# Mutations in a minibinder against a Pyrodictium sigma factor domain protein

The target is an RNA polymerase sigma factor 70 region 4 type 2 domain-containing protein from Pyrodictium, and the sequence used may be a single domain of it. The site consists of a helical face, a neighbouring strand and nearby loops. The structures and outcomes described here are all computed, not measured.

Target sequence: MAGRFGLLTHKQARVLALREGRGLGFSEIARLLGTTRQDAAATYRRALANVEAARETLRVYRLATGIVVEAVKGIPLDSLVEKLLREADSRGVKLRWARAELRILLHGLLRDYLEGSRLSRPLALVAGKDGSIEAYPLEEARRVLKALDAGGSSP

Starting 80-residue minibinder: MFSPEQGERAVESLGRPRSAGVSPAARRQLRRVVHDNMIVKILEVAAELGRPVDPARLARMSNRELLRLYRRLERERARR

Predicted starting complex, target first:
């Protein structure tokens, strides 16, 4: 565990914090770390690639293992809450969130995708066993799910 | 779509047994959603009162501090 932060090295995590969190330039970061400007910039680029790889990994993992509900444009938020609850029930999976909490999570998650109380674009919602809720563009989610089926059956 | 009070109750529910399996990341997600909504509500009330409030300052406040501020602003609005 020492020197590692998931997919990031300690150096990579430090460079991300200094660059993104504090807005420092690579020359200043290099001085603080005792390295060159070129090395600081390369470390940052590698750190960003690792962050993106982690995001892709989590997206695939969640789509492969979670409760997935497809949502068309125009569906009311409350209907999405009900769809998640019904899909979980039909699969015998107990969601860790009650209706009130799901509504709050979906409202926050989908804030930029609601027109009034209705969805403004098609999405896939994924509820994980850990209680996480994520939303992905519907076409993107369908491509991932199709690719998983083409390579073999879901577990 | 939900009041600051509803948000606080949802965060409080994280201590209940049915929430025991909720990951730290998922707990942070709920707290962040509630936090962001409180800021939006505070900014709305502050604008109605003509009292500028710095969004960056609000972002650094805890959910408890934001709820107290919201309730103070609401009481002021109610007196008008």
């Amino acid at each position: 565990m020492a020197g590692r932060f998931g997919l990031l090295t300690h150096k990579q995590a430090r460079v991300l914090a200094l660059r993104e969190g504090r807005g420092l330039g690579f020359s200043e970061i290099a001085r603080l770390l005792g390295t060159t400007r070129q090395d600081a910039a390369a470390t940052y680029r590698r750190a960003l690639a690792n962050v993106e790889a982690a995001r892709e990994t989590l997206r695939v993992y969640r789509l492969a293992t979670g409760i997935v509900v497809e949502a068309v444009k125009g569906i009311p938020l409350d209907s999405l809450v009900e769809k998640l609850l019904r899909e979980a029930d039909s699969r015998g999976v107990k969601l860790r969130w009650a209706r009130a909490e799901l509504r709050i999570l979906l409202h926050g998650l989908l804030r930029d995708y609601l027109e009034g109380s209705r969805l403004s674009r098609p999405l896939a919602l994924v509820a994980g066993k850990d209680g996480s809720i994520e939303a992905y563009p519907l076409e993107e989610a369908r491509r991932v799910l199709k690719a998983l089926d083409a390579g073999g059956s879901s577990p | 779509m939900f009041s600051p009070e509803q948000g606080e109750r949802a965060v409080e529910s994280l201590g209940r047994p049915r929430s025991a399996g909720v990951s730290p990341a998922a707990r942070r997600q709920l707290r962040r959603v509630v936090h962001d909504n409180m800021i939006v509500k505070i900014l709305e009330v502050a604008a109605e009162l003509g009292r500028p409030v710095d969004p960056a300052r609000l972002a650094r406040m805890s959910n408890r501090e934001l709820l107290r501020l919201y309730r103070r602003l609401e009481r002021e609005r109610a007196r008008r």

Binder residues named below are numbered 40 or lower, and target residues 77 or higher. Initially, the binder's M1 and F2 lie against the target helix around I104 and H107. In binder helix 1, S13 hydrogen-bonds to E101 and L14 touches W97. The following loop brings V22 to R96 and W97, and S23 to D130. Helix 2 sets A26, Q29, L30 and V33 across the target strand and helix. Each design is compared with the current lead, beginning with this sequence.

## 1. L30->F

L30->F, in binder helix 2, is predicted to be beneficial. Leucine touches the target's W97 and L105, while phenylalanine keeps both and also reaches E101 and I104. The broader ring probably fills this largely hydrophobic surface more completely. Elsewhere, N37 gains a hydrogen bond to R111 and F2 loses contact with H107. This design becomes the current lead.

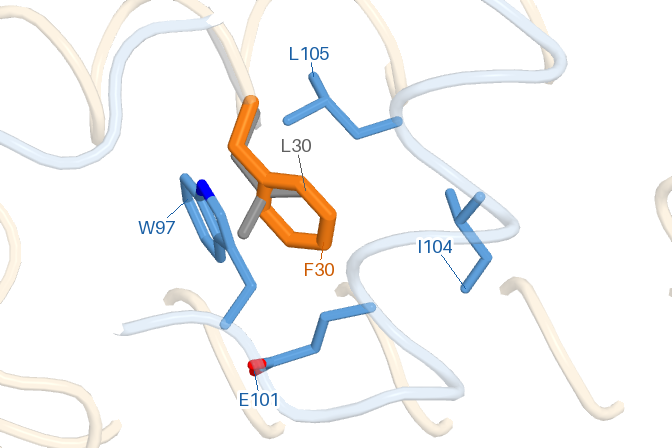
L30->F beside W97, E101, I104 and L105, with the old side chain in gray, the new one in orange and target residues in blue. In every panel, a dashed line is a polar contact in that particular model; only those that persist from model to model count as bonds in the text.

## 2. A20->K

The loop mutation A20->K is predicted to be neutral. Alanine only grazes the target's R96, and lysine makes no consistent contact, so the added length and charge appear to find no partner. A20 stays.

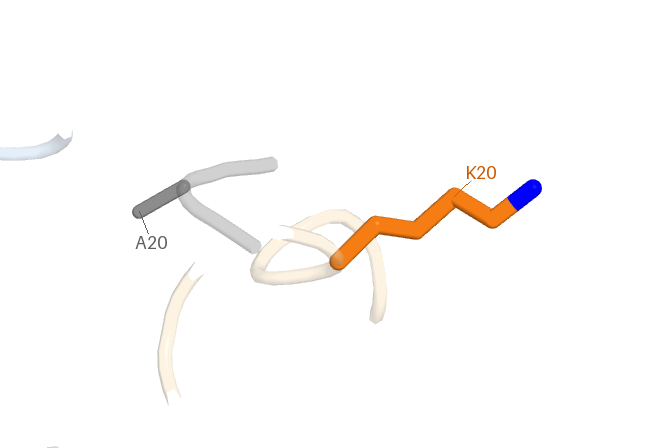
A20->K, with the old binder laid onto the new pose and no target residue near enough to draw.

## 3. V22->P

V22->P, in the same loop, comes out ahead in the prediction. Proline rests against the target's R96 and W97 just as valine does, and M1 picks up a contact with S117. Since the partners at position 22 are unchanged, the gain may come from proline restricting the backbone to a shape that suits the site. P22 joins F30 in the current lead.

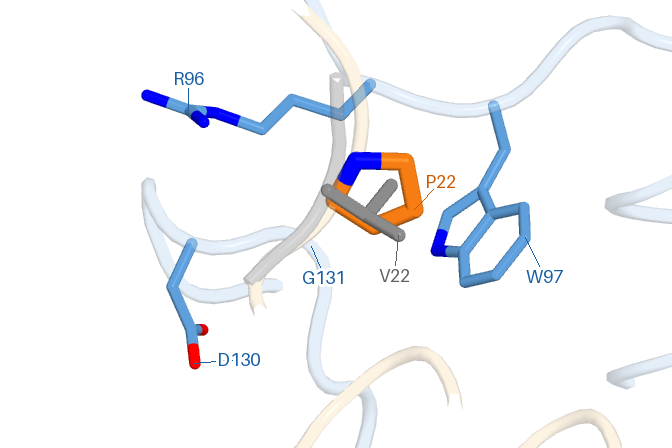
V22->P near the target's R96, W97, D130 and G131.

## 4. F2->W

F2->W, near the binder's N terminus, is predicted to be harmless, with no clear gain. Either aromatic ring lies against the target's I104, and the larger indole finds no further partner. A contact between binder Q6 and I104 disappears. The lead keeps F2.

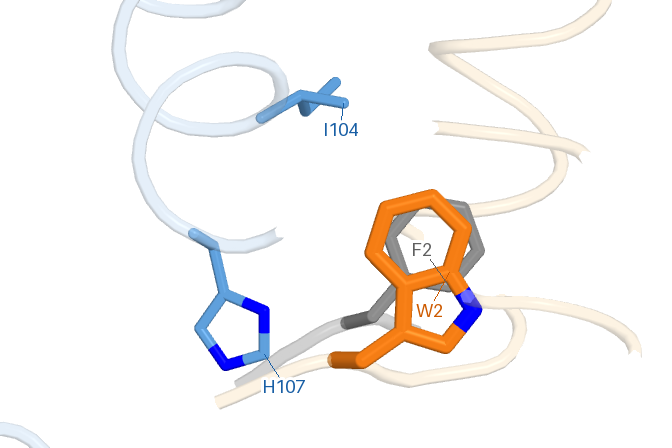
F2->W next to the target's I104 and H107.

## 5. A26->S

With A26->S in helix 2, the design is a far poorer predicted binder. The alanine methyl sits against G131 and S132 of the target strand, whereas the serine variant cannot be placed reliably on the target. Serine is only slightly larger, which suggests a close fit with little tolerance for extra size or an unpaired hydroxyl. The mutation is dropped.

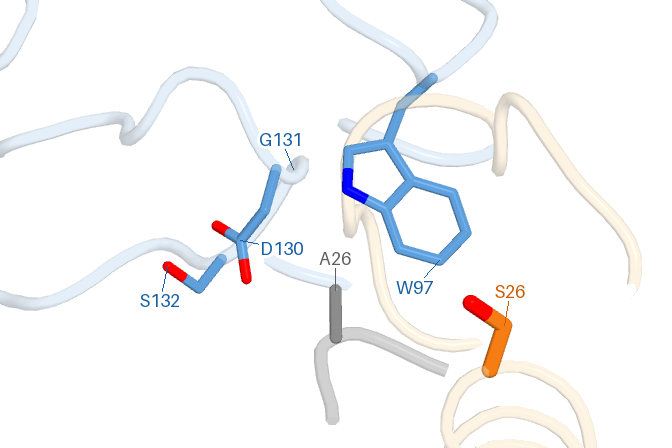
A26->S laid onto the earlier design's pose, near the target's W97, D130, G131 and S132.

## 6. F2->D

F2->D is predicted to be strongly deleterious. Phenylalanine covers the target's I104, but with aspartate the model settles on no dependable binding arrangement. Given that tryptophan is tolerated, a small, charged side chain is probably a poor substitute for a ring beside this nonpolar residue. F2 remains.

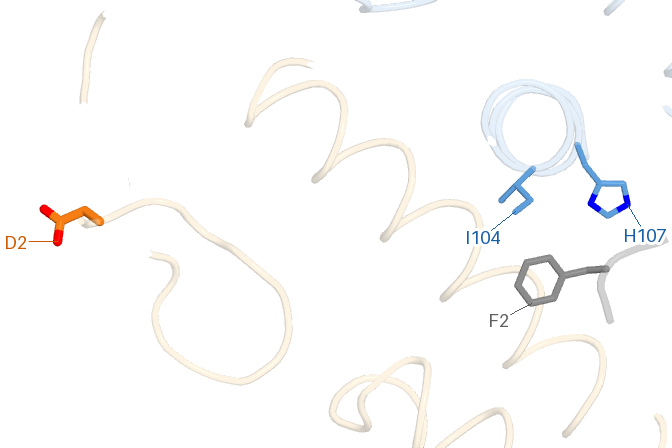
F2->D laid onto the earlier design's pose, beside the target's I104 and H107.

## 7. A20->G

A20->G scores above the current lead. Alanine has no stable target contact in that lead, and glycine merely brushes R96. The larger changes occur elsewhere: F2 regains H107 and L14 settles against W97, while Q6 leaves I104 and S13 loses its hydrogen bond and packing with E101. Glycine permits backbone angles that other residues disfavor, so it may let the loop seat the neighbouring segments better. The current lead now carries G20, P22 and F30.

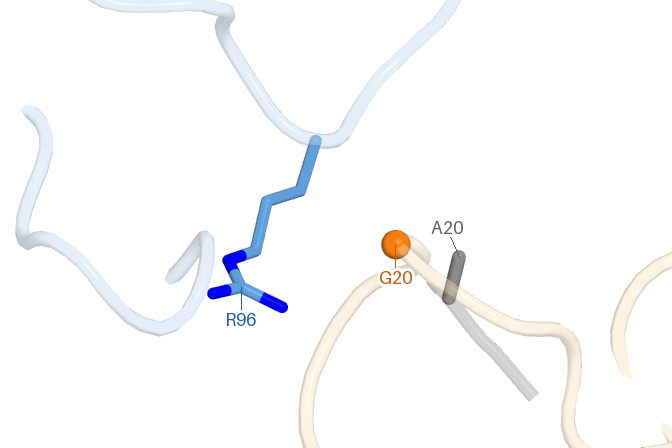
A20->G near the target's R96.

## 8. M1->E

M1->E makes little difference in the prediction. Methionine lies against the target's L77 and H107, and glutamate replaces that packing with a backbone hydrogen bond to H107. F2 loses I104 and H107, and Q29 loses its packing with L105. In exchange, V33 reaches L109, and N37 touches G108 and hydrogen-bonds to its backbone. These gains and losses may roughly cancel. M1 is retained.

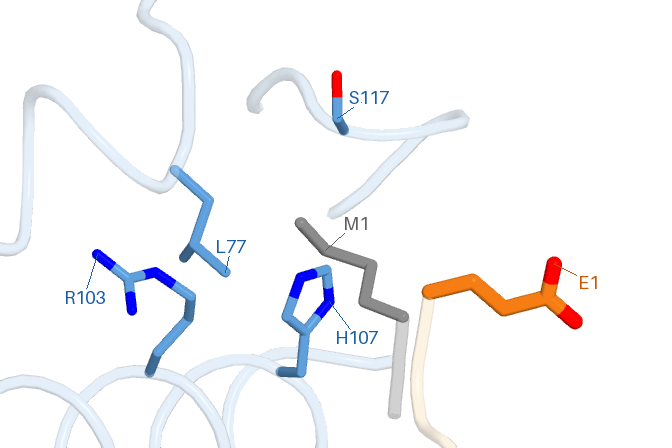
M1->E among the target's L77, R103, H107 and S117.

## 9. A26->L

A26->L falls far behind in the prediction. Alanine contacts the target's G131 and S132, while leucine contacts G131 and W97. Binder S23 also loses both its hydrogen bonding and its packing with D130. The bulkier side chain probably pushes the adjoining binder loop away from the target, and its hydrophobicity does not compensate. Alanine is kept.

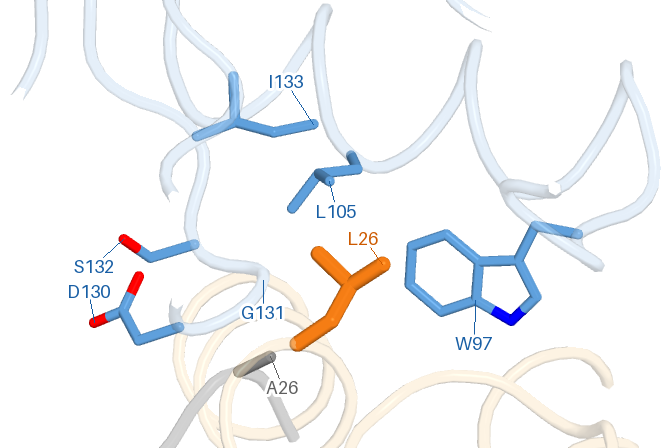
A26->L with the target's W97, L105 and D130 through I133.

## 10. L14->K

In helix 1, L14->K is predicted to be very harmful. Leucine presses against the target's W97, and the lysine variant yields no trustworthy model of the complex. A flexible, charged chain may be unable to reproduce leucine's compact nonpolar fit against the indole, even with the acidic E101 nearby. The lead is unchanged.

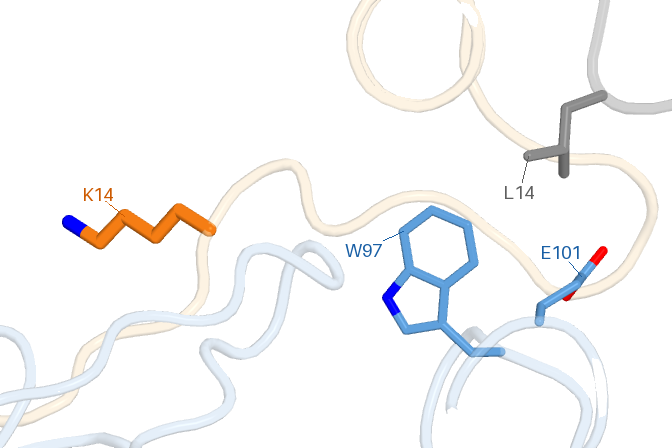
L14->K laid onto the earlier design's pose, near the target's W97 and E101.

## 11. G20->R

G20->R scores below the current lead. Both residues only skim the target's R96. With arginine, Q6 returns to I104 and S13 again touches and hydrogen-bonds to E101, but F2 leaves H107 and L14 leaves W97. This reverses the shift seen in design 7, consistent with a backbone role for glycine. G20 stays.

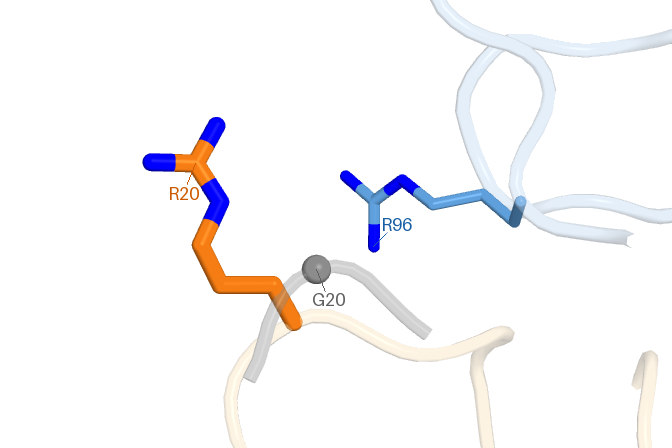
G20->R near the target's R96.

## 12. L14->Y

The L14->Y design is a much poorer predicted binder. Tyrosine lies against the target's E101 and gives up leucine's contact with W97. Together with the lysine result, this suggests that the position needs a compact aliphatic group, and that a larger ring with a polar tip does not fit the same space. L14 is retained.

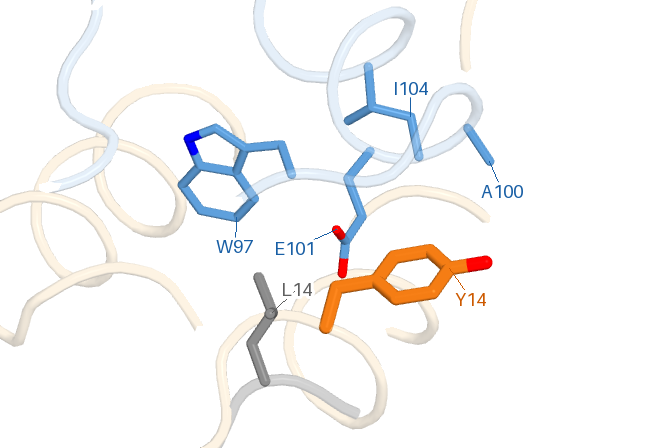
L14->Y among the target's W97, A100, E101 and I104.

## 13. Q29->M

Q29->M, in helix 2, is predicted to be strongly deleterious. Glutamine both touches the target's L105 and hydrogen-bonds to the backbone of I133, whereas the methionine variant has no well-defined position on the target. Methionine has a similar reach but lacks the amide, so loss of the bond to the strand is a likely cause. The lead keeps Q29.

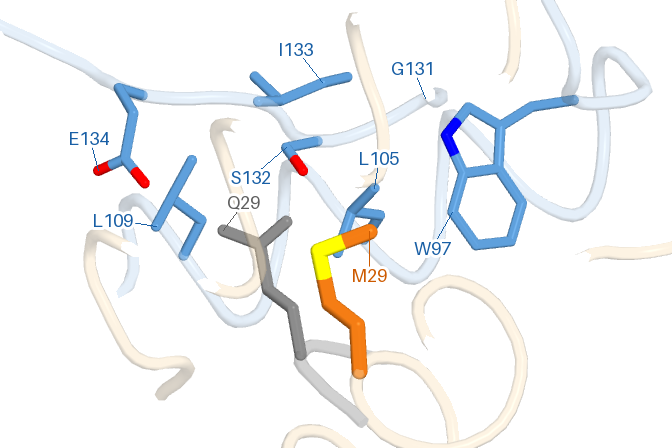
Q29->M laid onto the earlier design's pose, with target residues including W97, L105, L109 and I133.

## 14. G20->Q

G20->Q comes out behind in the prediction. Glutamine, like glycine, makes only glancing contact with the target's R96. The Q6 contact with I104 and the S13 hydrogen bond to E101 return, while F2 loses H107 and L14 loses W97. An uncharged residue thus behaves much like arginine, pointing to the loss of glycine more than to charge repulsion. The mutation is not kept.

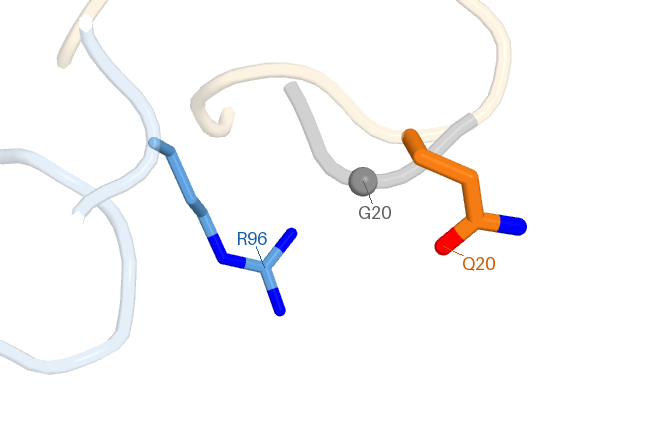
G20->Q near the target's R96.

## 15. Q29->N

Q29->N scores far below the current lead. Glutamine's contact with the target's L105 and its bond to the I133 backbone give way to a complex too uncertain to interpret. Asparagine keeps the amide but is one methylene shorter. Read alongside methionine, this suggests that both the polar group and its reach matter. Q29 remains.

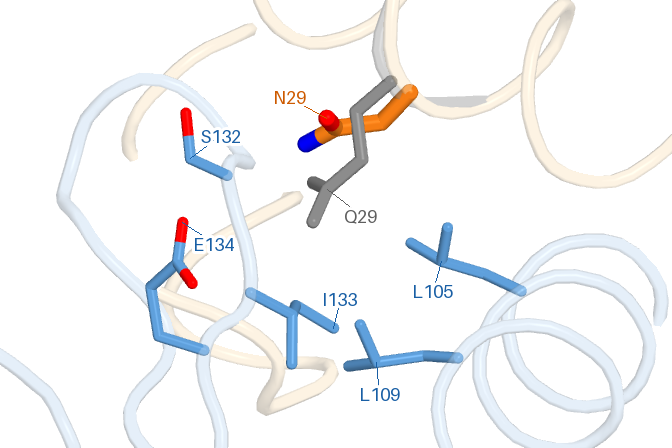
Q29->N laid onto the earlier design's pose, near the target's L105, L109, S132, I133 and E134.

## 16. F30->L

F30->L, which restores the starting residue, is predicted to be very harmful. Leucine retains the target's W97 and L105 but does not reach E101 or I104. L14 also loses W97, and binder R18 loses its salt bridge with E101 and its hydrogen bond to the R96 backbone. The loss is larger than the gain in design 1, perhaps because the ring now supports these surrounding contacts. F30 stays.

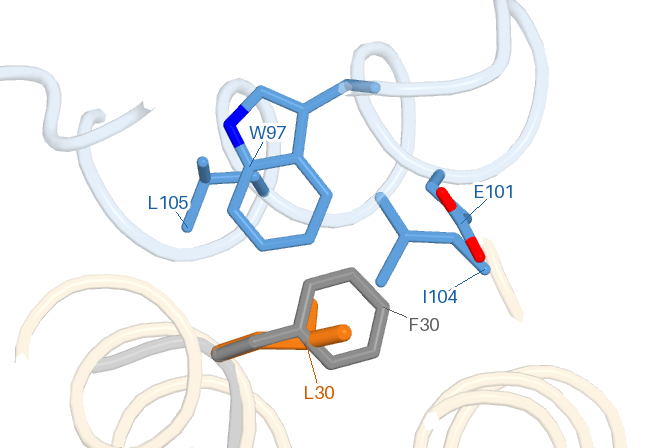
F30->L beside the target's W97, E101, I104 and L105.

## 17. F2->K

F2->K ends up far behind in the prediction. Phenylalanine lies against the target's I104 and H107, while the lysine variant gives no credible docking. Both charges are now disfavored here, suggesting a need for a large nonpolar side chain. Design 8 loses these same contacts at little cost, however, so they do not fully explain the result. F2 is kept.

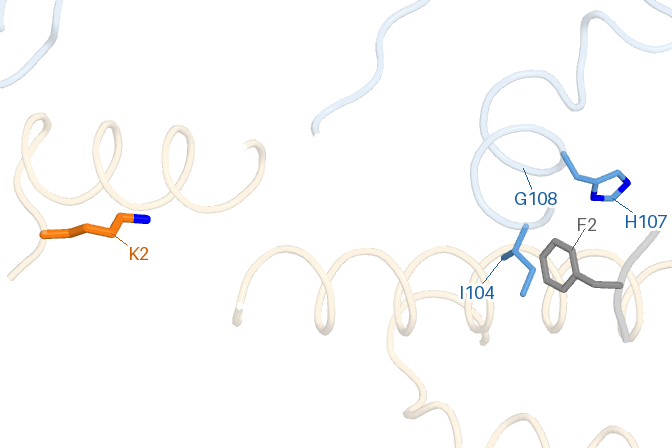
F2->K laid onto the earlier design's pose, near the target's I104, H107 and G108.

## 18. S23->A

The loop mutation S23->A is predicted to be neutral. Alanine loses serine's side-chain hydrogen bond to the target's D130 but preserves the packing and the backbone-to-backbone hydrogen bond. The hydroxyl therefore appears dispensable as long as the main chain stays in place. The lead retains S23.

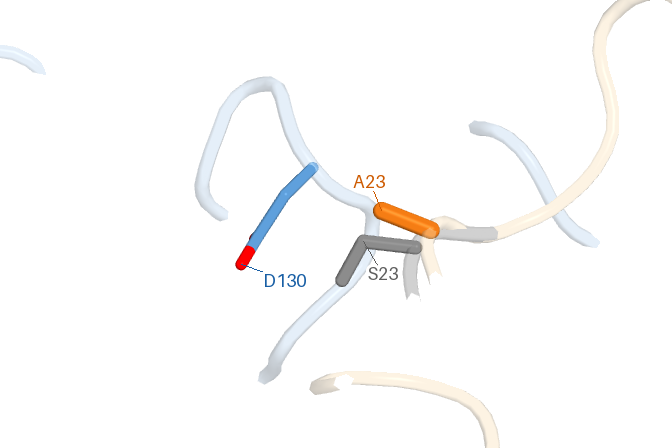
S23->A beside the target's D130.

## 19. A26->R

A26->R is predicted to be strongly deleterious. Alanine nestles against the target's G131 and S132, and with arginine no convincing bound arrangement emerges. As with serine and leucine, the likely explanation is a space too tight for anything beyond a methyl group. A26 stays.

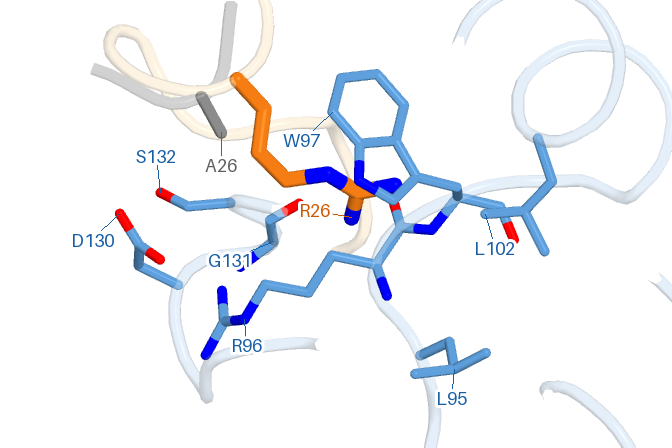
A26->R laid onto the earlier design's pose, with target residues including R96, W97, D130, G131 and S132.

## The final design and what the target favors

The best overall is design 7, which combines L30->F, V22->P and A20->G. It is a far better predicted binder than the start, and its interface is modelled with confidence.

Final sequence: MFSPEQGERAVESLGRPRSGGPSPAARRQFRRVVHDNMIVKILEVAAELGRPVDPARLARMSNRELLRLYRRLERERARR

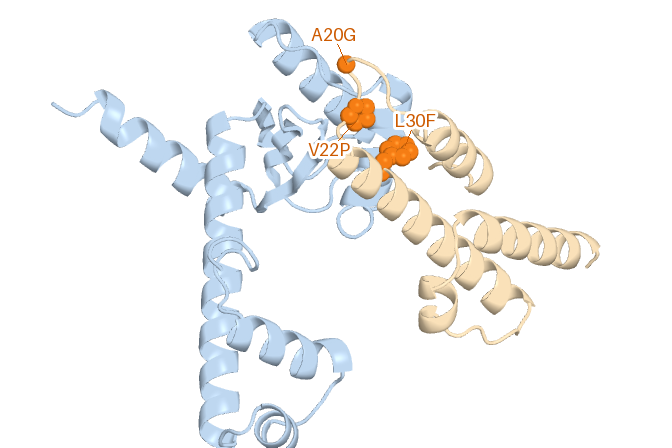
The final complex, with the target in pale blue, the binder in pale orange and the side chains that differ from the start as orange spheres.

The predictions favor a hydrophobic center around the target's W97, I104 and L105. Binder position 30 does better with phenylalanine, which spans these residues and E101, than with leucine. Position 14 favors leucine against W97 over lysine or tyrosine. Position 2, beside I104 and H107, accepts either aromatic residue tried but neither charged one.

Along the target strand, the predictions favor a precise fit: alanine at 26 against G131 and S132, and glutamine at 29 reaching the I133 backbone. Larger residues at 26, and a shorter or nonpolar replacement at 29, are best avoided.

In the binder loop, glycine at 20 and proline at 22 are favored, probably for the backbone shape they allow, and long side chains at 20 bring no benefit. In the final model, R18 and G21 hydrogen-bond to R96, R18 pairs with E101, and V33 and V40 extend the contact to G108 and R111, although none of these binder positions is tested by mutation. The predictions leave more freedom at position 1, which tolerates glutamate, and at 23, where alanine suffices with the backbone bond to D130 intact.